# Mutating an antibody Fv against a Rhodococcus DUF2188 protein

An asparagine in a loop of the target, a DUF2188 domain-containing protein from Rhodococcus, met both chains of the starting antibody. The structures and outcomes below are a model's predictions, and none was measured in a lab.

Target sequence: MSRKAIHVVPSADGWAARRPNAQRSSGNASTQAEAMKIARRVLGNDGGGEMRIHRPNGQMRAADTIAPGNDPRKSKG

Starting Fv: VH: EVQLVESGGNLVQPGGSLRLSCEVSGFTVSSYAMSWVRQAPGQGLEWLSIIYLYGDTNYAESVKDRFTISRPDSKNTLYLQMNSLRAEDTGTYFCARGLSEYRNTMAVWGQGTTVTVSS VL: DIQMTQSPSSLSASVGDRVTITCQASQDIDDDLNWYQQKPGKAPKLLIYGASNLQTGVSSKFSGSGSGTHFTLTISSLQPEDIATYYCQQDNNRPWSFGGGTKVEIK

Predicted structure:
Amino acid sequence: MSRKAIHVVPSADGWAARRPNAQRSSGNASTQAEAMKIARRVLGNDGGGEMRIHRPNGQMRAADTIAPGNDPRKSKG
Amino acid sequence: EVQLVESGGNLVQPGGSLRLSCEVSGFTVSSYAMSWVRQAPGQGLEWLSIIYLYGDTNYAESVKDRFTISRPDSKNTLYLQMNSLRAEDTGTYFCARGLSEYRNTMAVWGQGTTVTVSS
Amino acid sequence: DIQMTQSPSSLSASVGDRVTITCQASQDIDDDLNWYQQKPGKAPKLLIYGASNLQTGVSSKFSGSGSGTHFTLTISSLQPEDIATYYCQQDNNRPWSFGGGTKVEIK
Repeated sequence: MSRKAIHVVPSADGWAARRPNAQRSSGNASTQAEAMKIARRVLGNDGGGEMRIHRPNGQMRAADTIAPGNDPRKSKG
Repeated sequence: EVQLVESGGNLVQPGGSLRLSCEVSGFTVSSYAMSWVRQAPGQGLEWLSIIYLYGDTNYAESVKDRFTISRPDSKNTLYLQMNSLRAEDTGTYFCARGLSEYRNTMAVWGQGTTVTVSS
Repeated sequence: DIQMTQSPSSLSASVGDRVTITCQASQDIDDDLNWYQQKPGKAPKLLIYGASNLQTGVSSKFSGSGSGTHFTLTISSLQPEDIATYYCQQDNNRPWSFGGGTKVEIK
């Protein structure tokens, strides 16, 4: 599989959307649901991929395939 | 072989500071979540702090703002900096490694180092 | 915060007995419940994770069950090497918390 992935994982004060091996999160939120929205948006804008959702103890509870969205790289800047 | 060895426990006066070390072997410290847990003499276990593989940290309220967990990249070692120590911080301090890269269950433990806070 | 209540706080049993230790969570923790064994003067050892999964290298005489708020650890045939204090611990939500422990002795 050559698709991109984002993990939705615990952060210091809530939840984060994180690409594998990234130094910085793609976004942070106080709730898992909001971090999932960030992950969907980022993946959709980057050609789609897999959102991997974790419990607070790190166990993966779900993996969702995110379809490609509109290509924002060329749009409104 | 996976191994965790704590050190740095000592006798210290209230208000003092101490840094504990947890030297790991058989794995890279930044590849797993790492935790500190303490046990007062004759008492149960108390979770203190975690550092996730991606660097985020979290603390028990009892030690928040006094203790700092860290793992400098160059040393393959976990640290616990303890400031403003109190008598109730007396105990044996264990480090523990997560079960797998993302599963943070405390699966592999060191043997502990003893901290005594007394005047 | 999630409080974990273990019972009994201590027990004595004969060699060969089946021993059951229980753990109650103050709220639903799904199956995010771990069991540890701690022998005197030693570090805790993970026995069971996720309520029922046996950790690698742990004897199959240990088994765990439960979900939600009620959990059990069973030792199928107690032996002298099983003298220890047993702790449950939840990792469903931070901060992680341990039960108060169950001290197991041989009569």

Binder residues are marked VH or VL and numbered sequentially along each chain; unmarked residues are the target's. The asparagine, N57, lay between VH CDR-H3 and VL CDR-L1 and CDR-L3. Nearby, VL D31 and VL D32 formed salt bridges with R55, and VL W96 rested on P56. Each step began from the best design so far and was compared with it.

## VH Y to R at position 54, VL D to Q at position 30

VH Y54, in CDR-H2, packed against V9, P10 and R18 and hydrogen-bonded to the P10 backbone. VL D30, in CDR-L1, grazed R55.

The pair brought a large predicted loss, with no reliable pose. A positive charge beside R18 may have been unfavorable, though either mutation could be responsible.

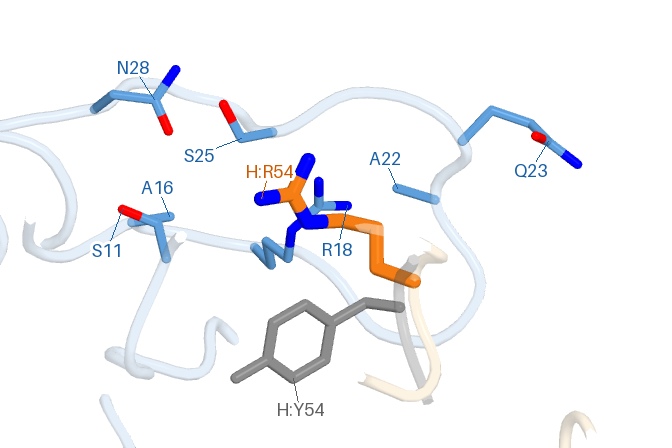
VH Y to R at position 54, overlaid on the earlier pose near S11 and R18, with the old side chain gray, the new one orange and target residues blue. Only one of the repeated predictions is pictured each time, with dashes for its possible hydrogen bonds; the text follows the consensus of the predictions, so the two can differ.

## VH N to T at position 58, VL D to N at position 91

VH N58, in CDR-H2, brushed A12. VL D91, in CDR-L3, packed against N57 and hydrogen-bonded to it.

The predicted loss was large, and the model could not place the Fv confidently. Swapping a carboxylate for an amide turns an acceptor into a donor, which may have upset the bonding around N57.

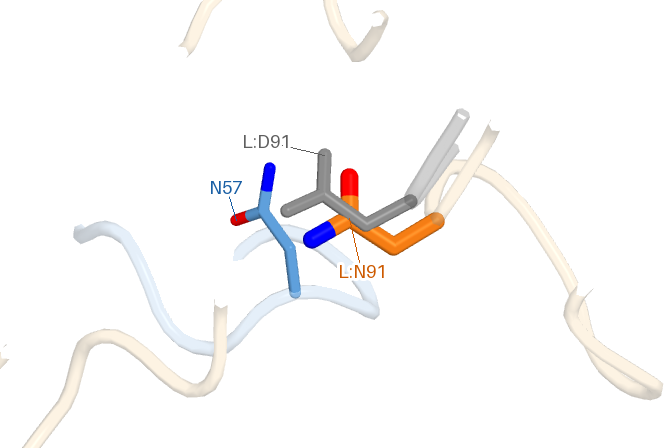
VL D to N at position 91, with N57.

## VH T to M at position 57, VH Y to N at position 102

VH T57, in CDR-H2, lay at the fringe by A12. VH Y102, in CDR-H3, covered the strand residues H7, V9 and H54.

A large predicted loss followed, without a dependable pose. Removing the broad ring was the likelier cause.

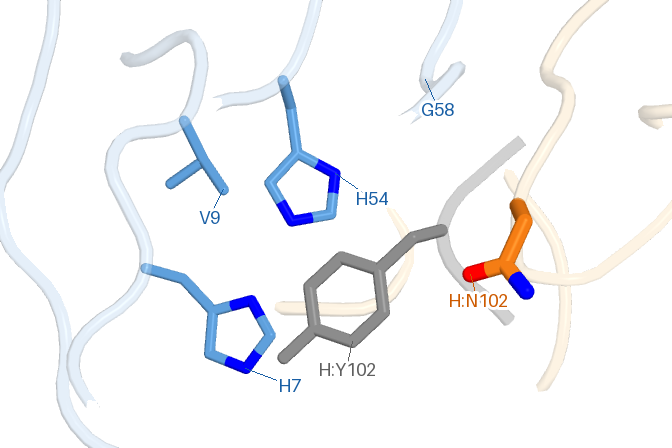
VH Y to N at position 102, with H7, V9 and H54.

## VL N to I at position 92

VL N92, in CDR-L3, made only glancing contact with P56.

This mutation alone caused a large predicted loss and left the pose uncertain. So faint a contact does not explain it; perhaps the branched isoleucine distorted the loop.

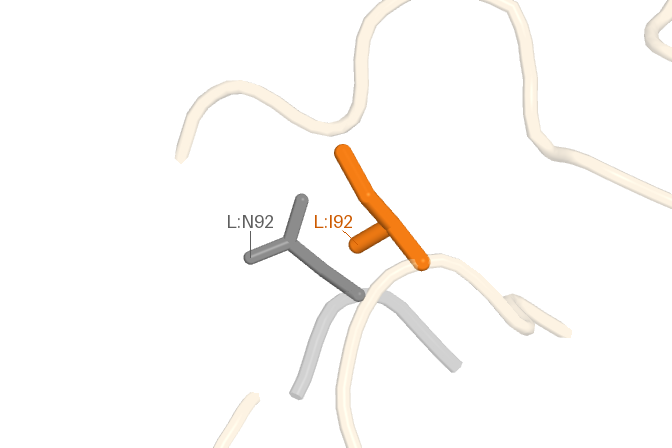
VL N to I at position 92.

## VH R to L at position 103, VH N to T at position 104

In CDR-H3, VH R103 packed against N57 and Q59, while VH N104 touched N57 and hydrogen-bonded to its backbone.

The result was a predicted loss. VH T104 preserved those interactions, but VH L103 reached only Q59, and VH Y54 lost hold of P10. New contacts elsewhere with R55, P56 and N57 apparently did not compensate.

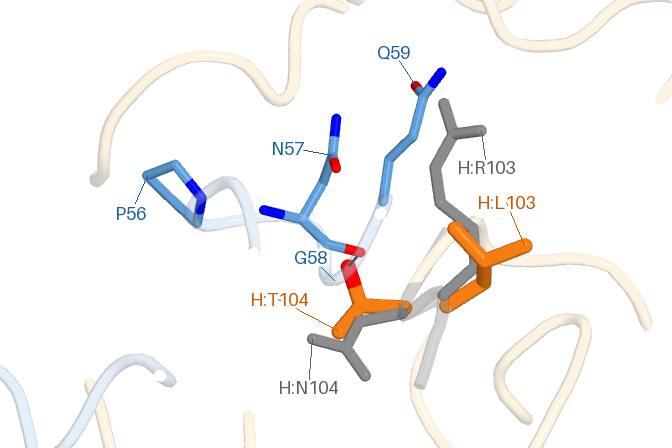
VH R to L at position 103 and N to T at position 104, with N57 and Q59.

## VH L to H at position 53, VH T to L at position 105

VH L53, in CDR-H2, had no consistent target contact, and VH T105, in CDR-H3, skimmed N57.

Together they gave a predicted gain and were carried forward. Neither made new contacts, but VL W96 now packed against N57, while VH D56 lost its bond to the A12 backbone. The benefit may have been indirect, through loop shape.

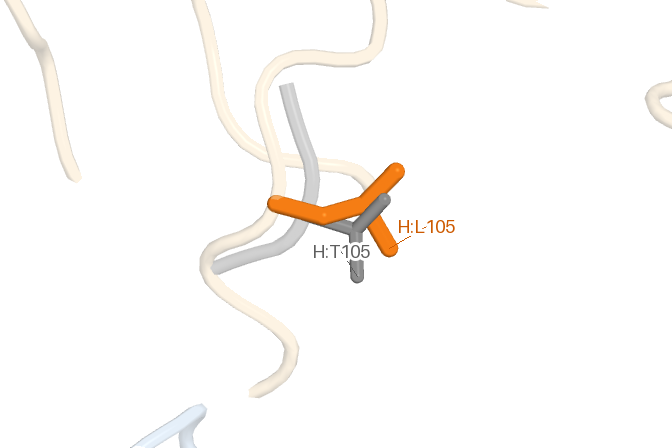
VH T to L at position 105.

## VH Y to P at position 102, VL D to E at position 32

VH Y102 lay across H7, V9 and H54. VL D32, in CDR-L1, paired with R55 and hydrogen-bonded to N57.

No trustworthy pose emerged, and the predicted loss was large. Proline removes the aromatic ring and constrains the backbone, while glutamate pushes the charge farther out; either could have disrupted the fit.

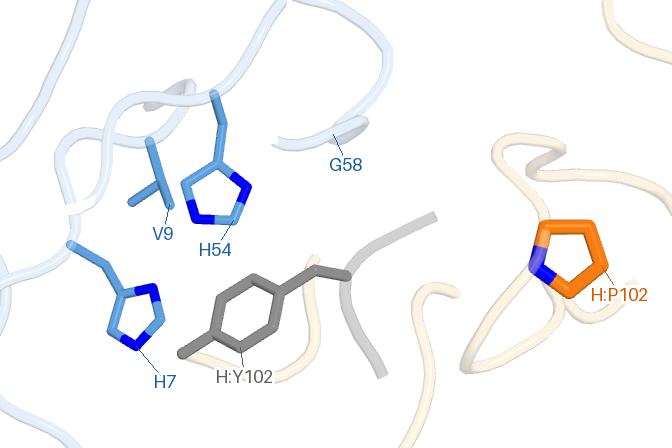
VH Y to P at position 102, overlaid on the earlier pose with H7, V9 and H54.

## VH Y to L at position 102

Here only VH Y102, the ring over H7, V9 and H54, changed.

It was a large predicted loss. Leucine touched H54 but neither H7 nor V9, and extra hydrogen bonds elsewhere did not rescue the design. Hydrophobicity alone seemed insufficient without the ring's reach.

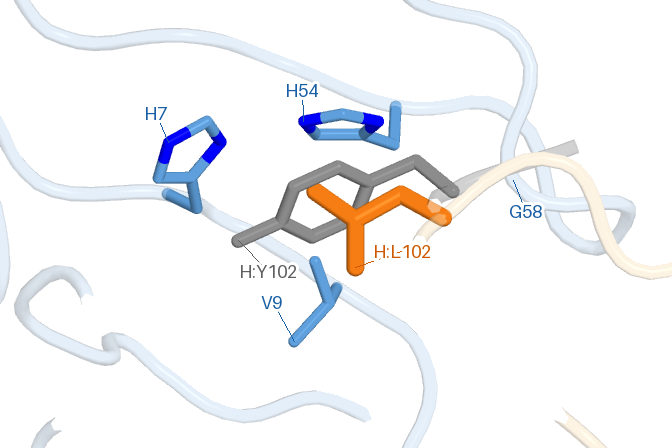
VH Y to L at position 102, with H7, V9 and H54.

## VH Y to H at position 52, VH L to A at position 105

VH Y52, in CDR-H2, rested on P10, and VH L105 lightly touched N57.

The variant showed a large predicted loss. The histidine left P10 and only grazed P56, the alanine made no stable contact, and the salt bridge from VH D56 to R18 disappeared. Smaller side chains may have left both loops less well supported.

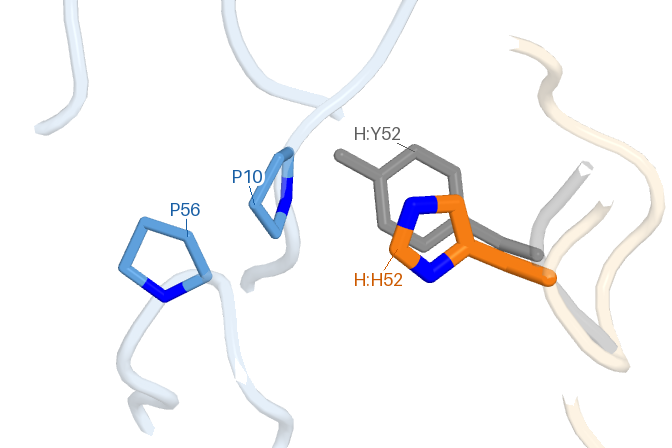
VH Y to H at position 52, with P10 and P56.

## VH Y to F at position 52, VH L to F at position 105

The same residues changed: VH Y52, against P10, and VH L105, at the edge of N57.

The model returned a large predicted loss, although both phenylalanines kept those contacts. Elsewhere, new backbone bonds formed, but VH Y102 lost V9, VH R103 lost Q59 and VL D91 lost a bond to N57. The missing hydroxyl or the added bulk may have shifted CDR-H3.

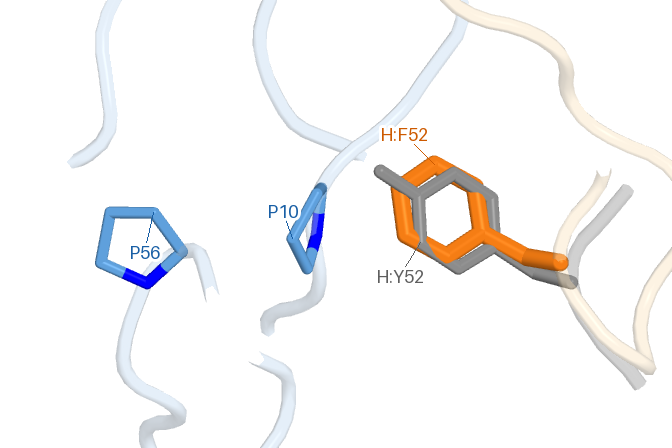
VH Y to F at position 52, with P10 and P56.

## VH R to Y at position 103

In the best design so far, VH R103 packed against Q59 alone.

A predicted gain resulted, and the mutation was kept. Tyrosine packed against both N57 and Q59, and VH D56 regained its bond to A12. A flat ring probably suited these two amides better than a flexible arginine or the shorter leucine.

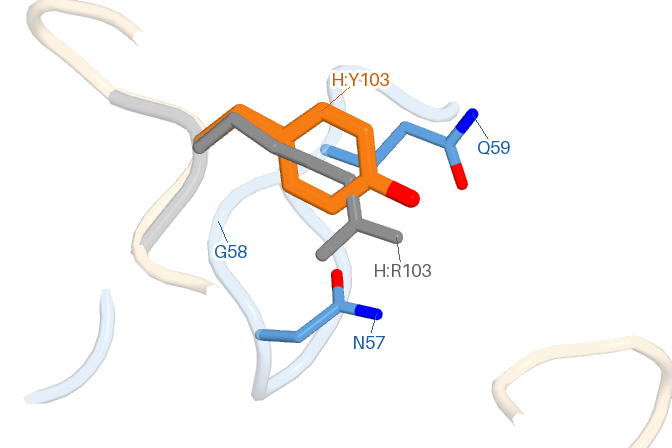
VH R to Y at position 103, with N57, G58 and Q59.

## VH Y to N at position 102

VH Y102 still spanned H7, V9 and H54, and this time the mutation came alone.

The predicted loss was large. Asparagine made a backbone-to-backbone bond with Q59 but gave up all the strand packing, suggesting that this mutation could account for the earlier loss with VH M57.

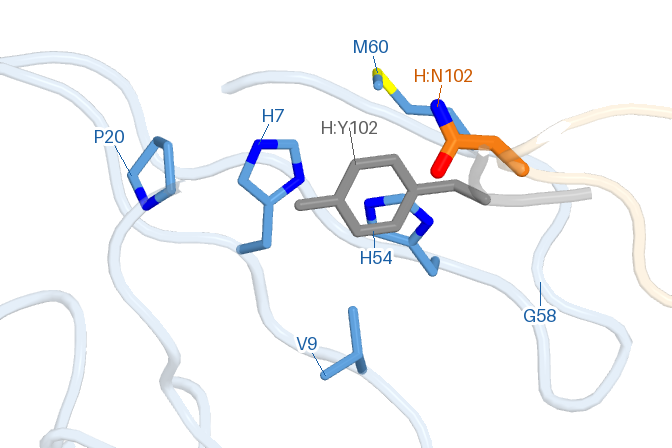
VH Y to N at position 102, with H7, V9 and H54.

## VH D to E at position 56, VH Y to H at position 102

VH D56, in CDR-H2, touched S11, bonded to the A12 backbone and formed a salt bridge with R18. VH Y102 covered its strand patch.

This combination suffered a large predicted loss, with no settled pose. The longer acid or the smaller ring may have fitted poorly.

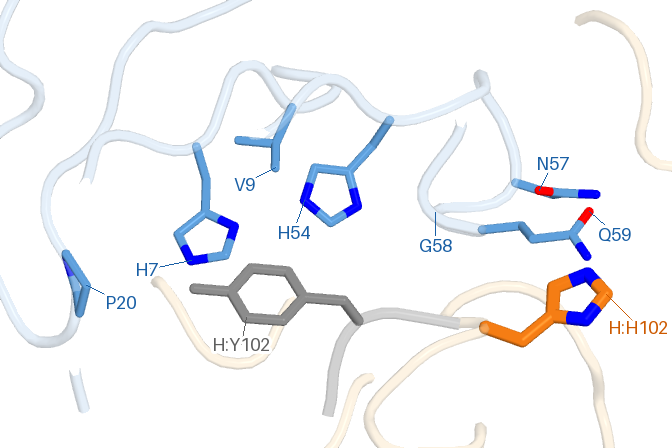
VH Y to H at position 102, overlaid on the earlier pose with H7, V9 and H54.

## VH Y to K at position 54, VH Y to F at position 102

VH Y54 contacted V9, P10 and R18, and VH Y102 contacted H7, V9 and H54.

Replacing both led to a large predicted loss and an unreliable pose. Lysine, like arginine before it, may have been unwelcome near R18, so phenylalanine's own effect remained unknown.

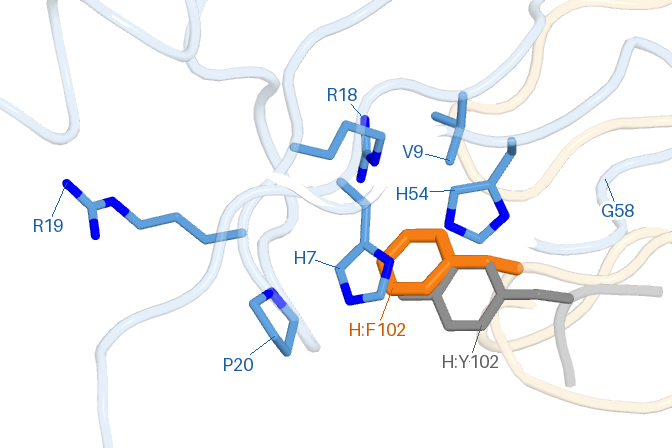
VH Y to F at position 102, with H7, V9, R18 and H54.

## VH Y to N at position 103, VL D to N at position 91

VH Y103 lay against N57 and Q59, and VL D91 packed against and hydrogen-bonded to N57.

The outcome was a large predicted loss. VH N103 retained only Q59, and VL N91 touched N57 without bonding to it. Both mutations probably loosened the hold on N57.

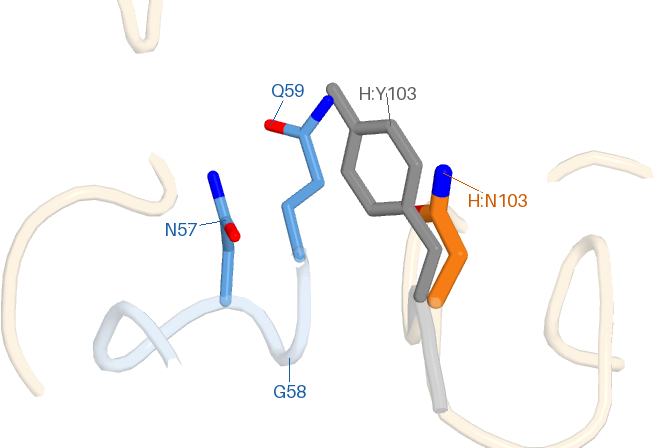
VH Y to N at position 103, with N57, G58 and Q59.

## VH T to M at position 57, VH N to T at position 104

VH T57 brushed A12. VH N104 packed against N57 and shared a backbone-to-backbone bond with it.

The pair produced a predicted gain and was kept, though each mutation had earlier appeared in a losing pair. Methionine remained peripheral, while threonine kept the old contacts and added a bond to the N57 backbone. VL R94 lost its bond to G14. The added bond may have helped, but neither mutation was tested alone.

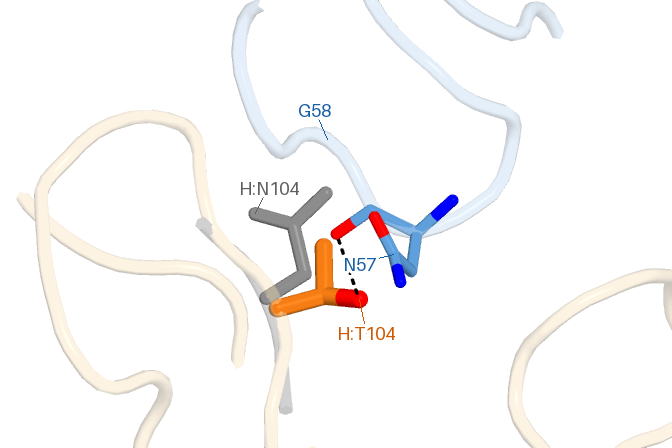
VH N to T at position 104, with N57 and G58.

## The resulting design

That step gave the best design overall, a large predicted gain over the start with a confidently modelled interface. It carried VH H53, VH M57, VH Y103, VH T104 and VH L105, with VL unchanged.

Final Fv: VH: EVQLVESGGNLVQPGGSLRLSCEVSGFTVSSYAMSWVRQAPGQGLEWLSIIYHYGDMNYAESVKDRFTISRPDSKNTLYLQMNSLRAEDTGTYFCARGLSEYYTLMAVWGQGTTVTVSS VL: DIQMTQSPSSLSASVGDRVTITCQASQDIDDDLNWYQQKPGKAPKLLIYGASNLQTGVSSKFSGSGSGTHFTLTISSLQPEDIATYYCQQDNNRPWSFGGGTKVEIK

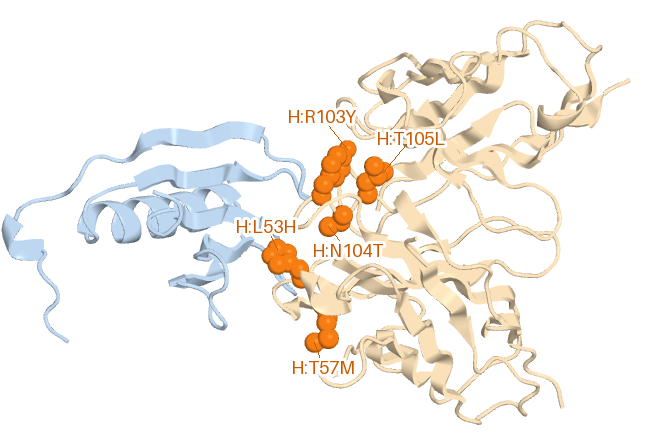
The final complex, with the target pale blue, the binder pale orange and side chains that differ from the start as orange spheres.

## What the target wants from a binder

The predictions favored enclosing N57 with an aromatic ring at VH 103, backbone bonding from a small polar residue at VH 104, short acids at VL 32 and VL 91, and VL W96 alongside. Over H7, V9 and H54 they favored tyrosine at VH 102, where leucine and asparagine each lost heavily.

The best models also kept VH Y52 and VH Y54 on P10, VH D56 paired with R18, and VL D31 and VL D32 paired with R55. Positive charge at VH 54 and longer or neutralized acids at the interface look worth avoiding, though that evidence came from paired mutations. Peripheral positions were not automatically safe: isoleucine at VL 92 alone brought a large predicted loss.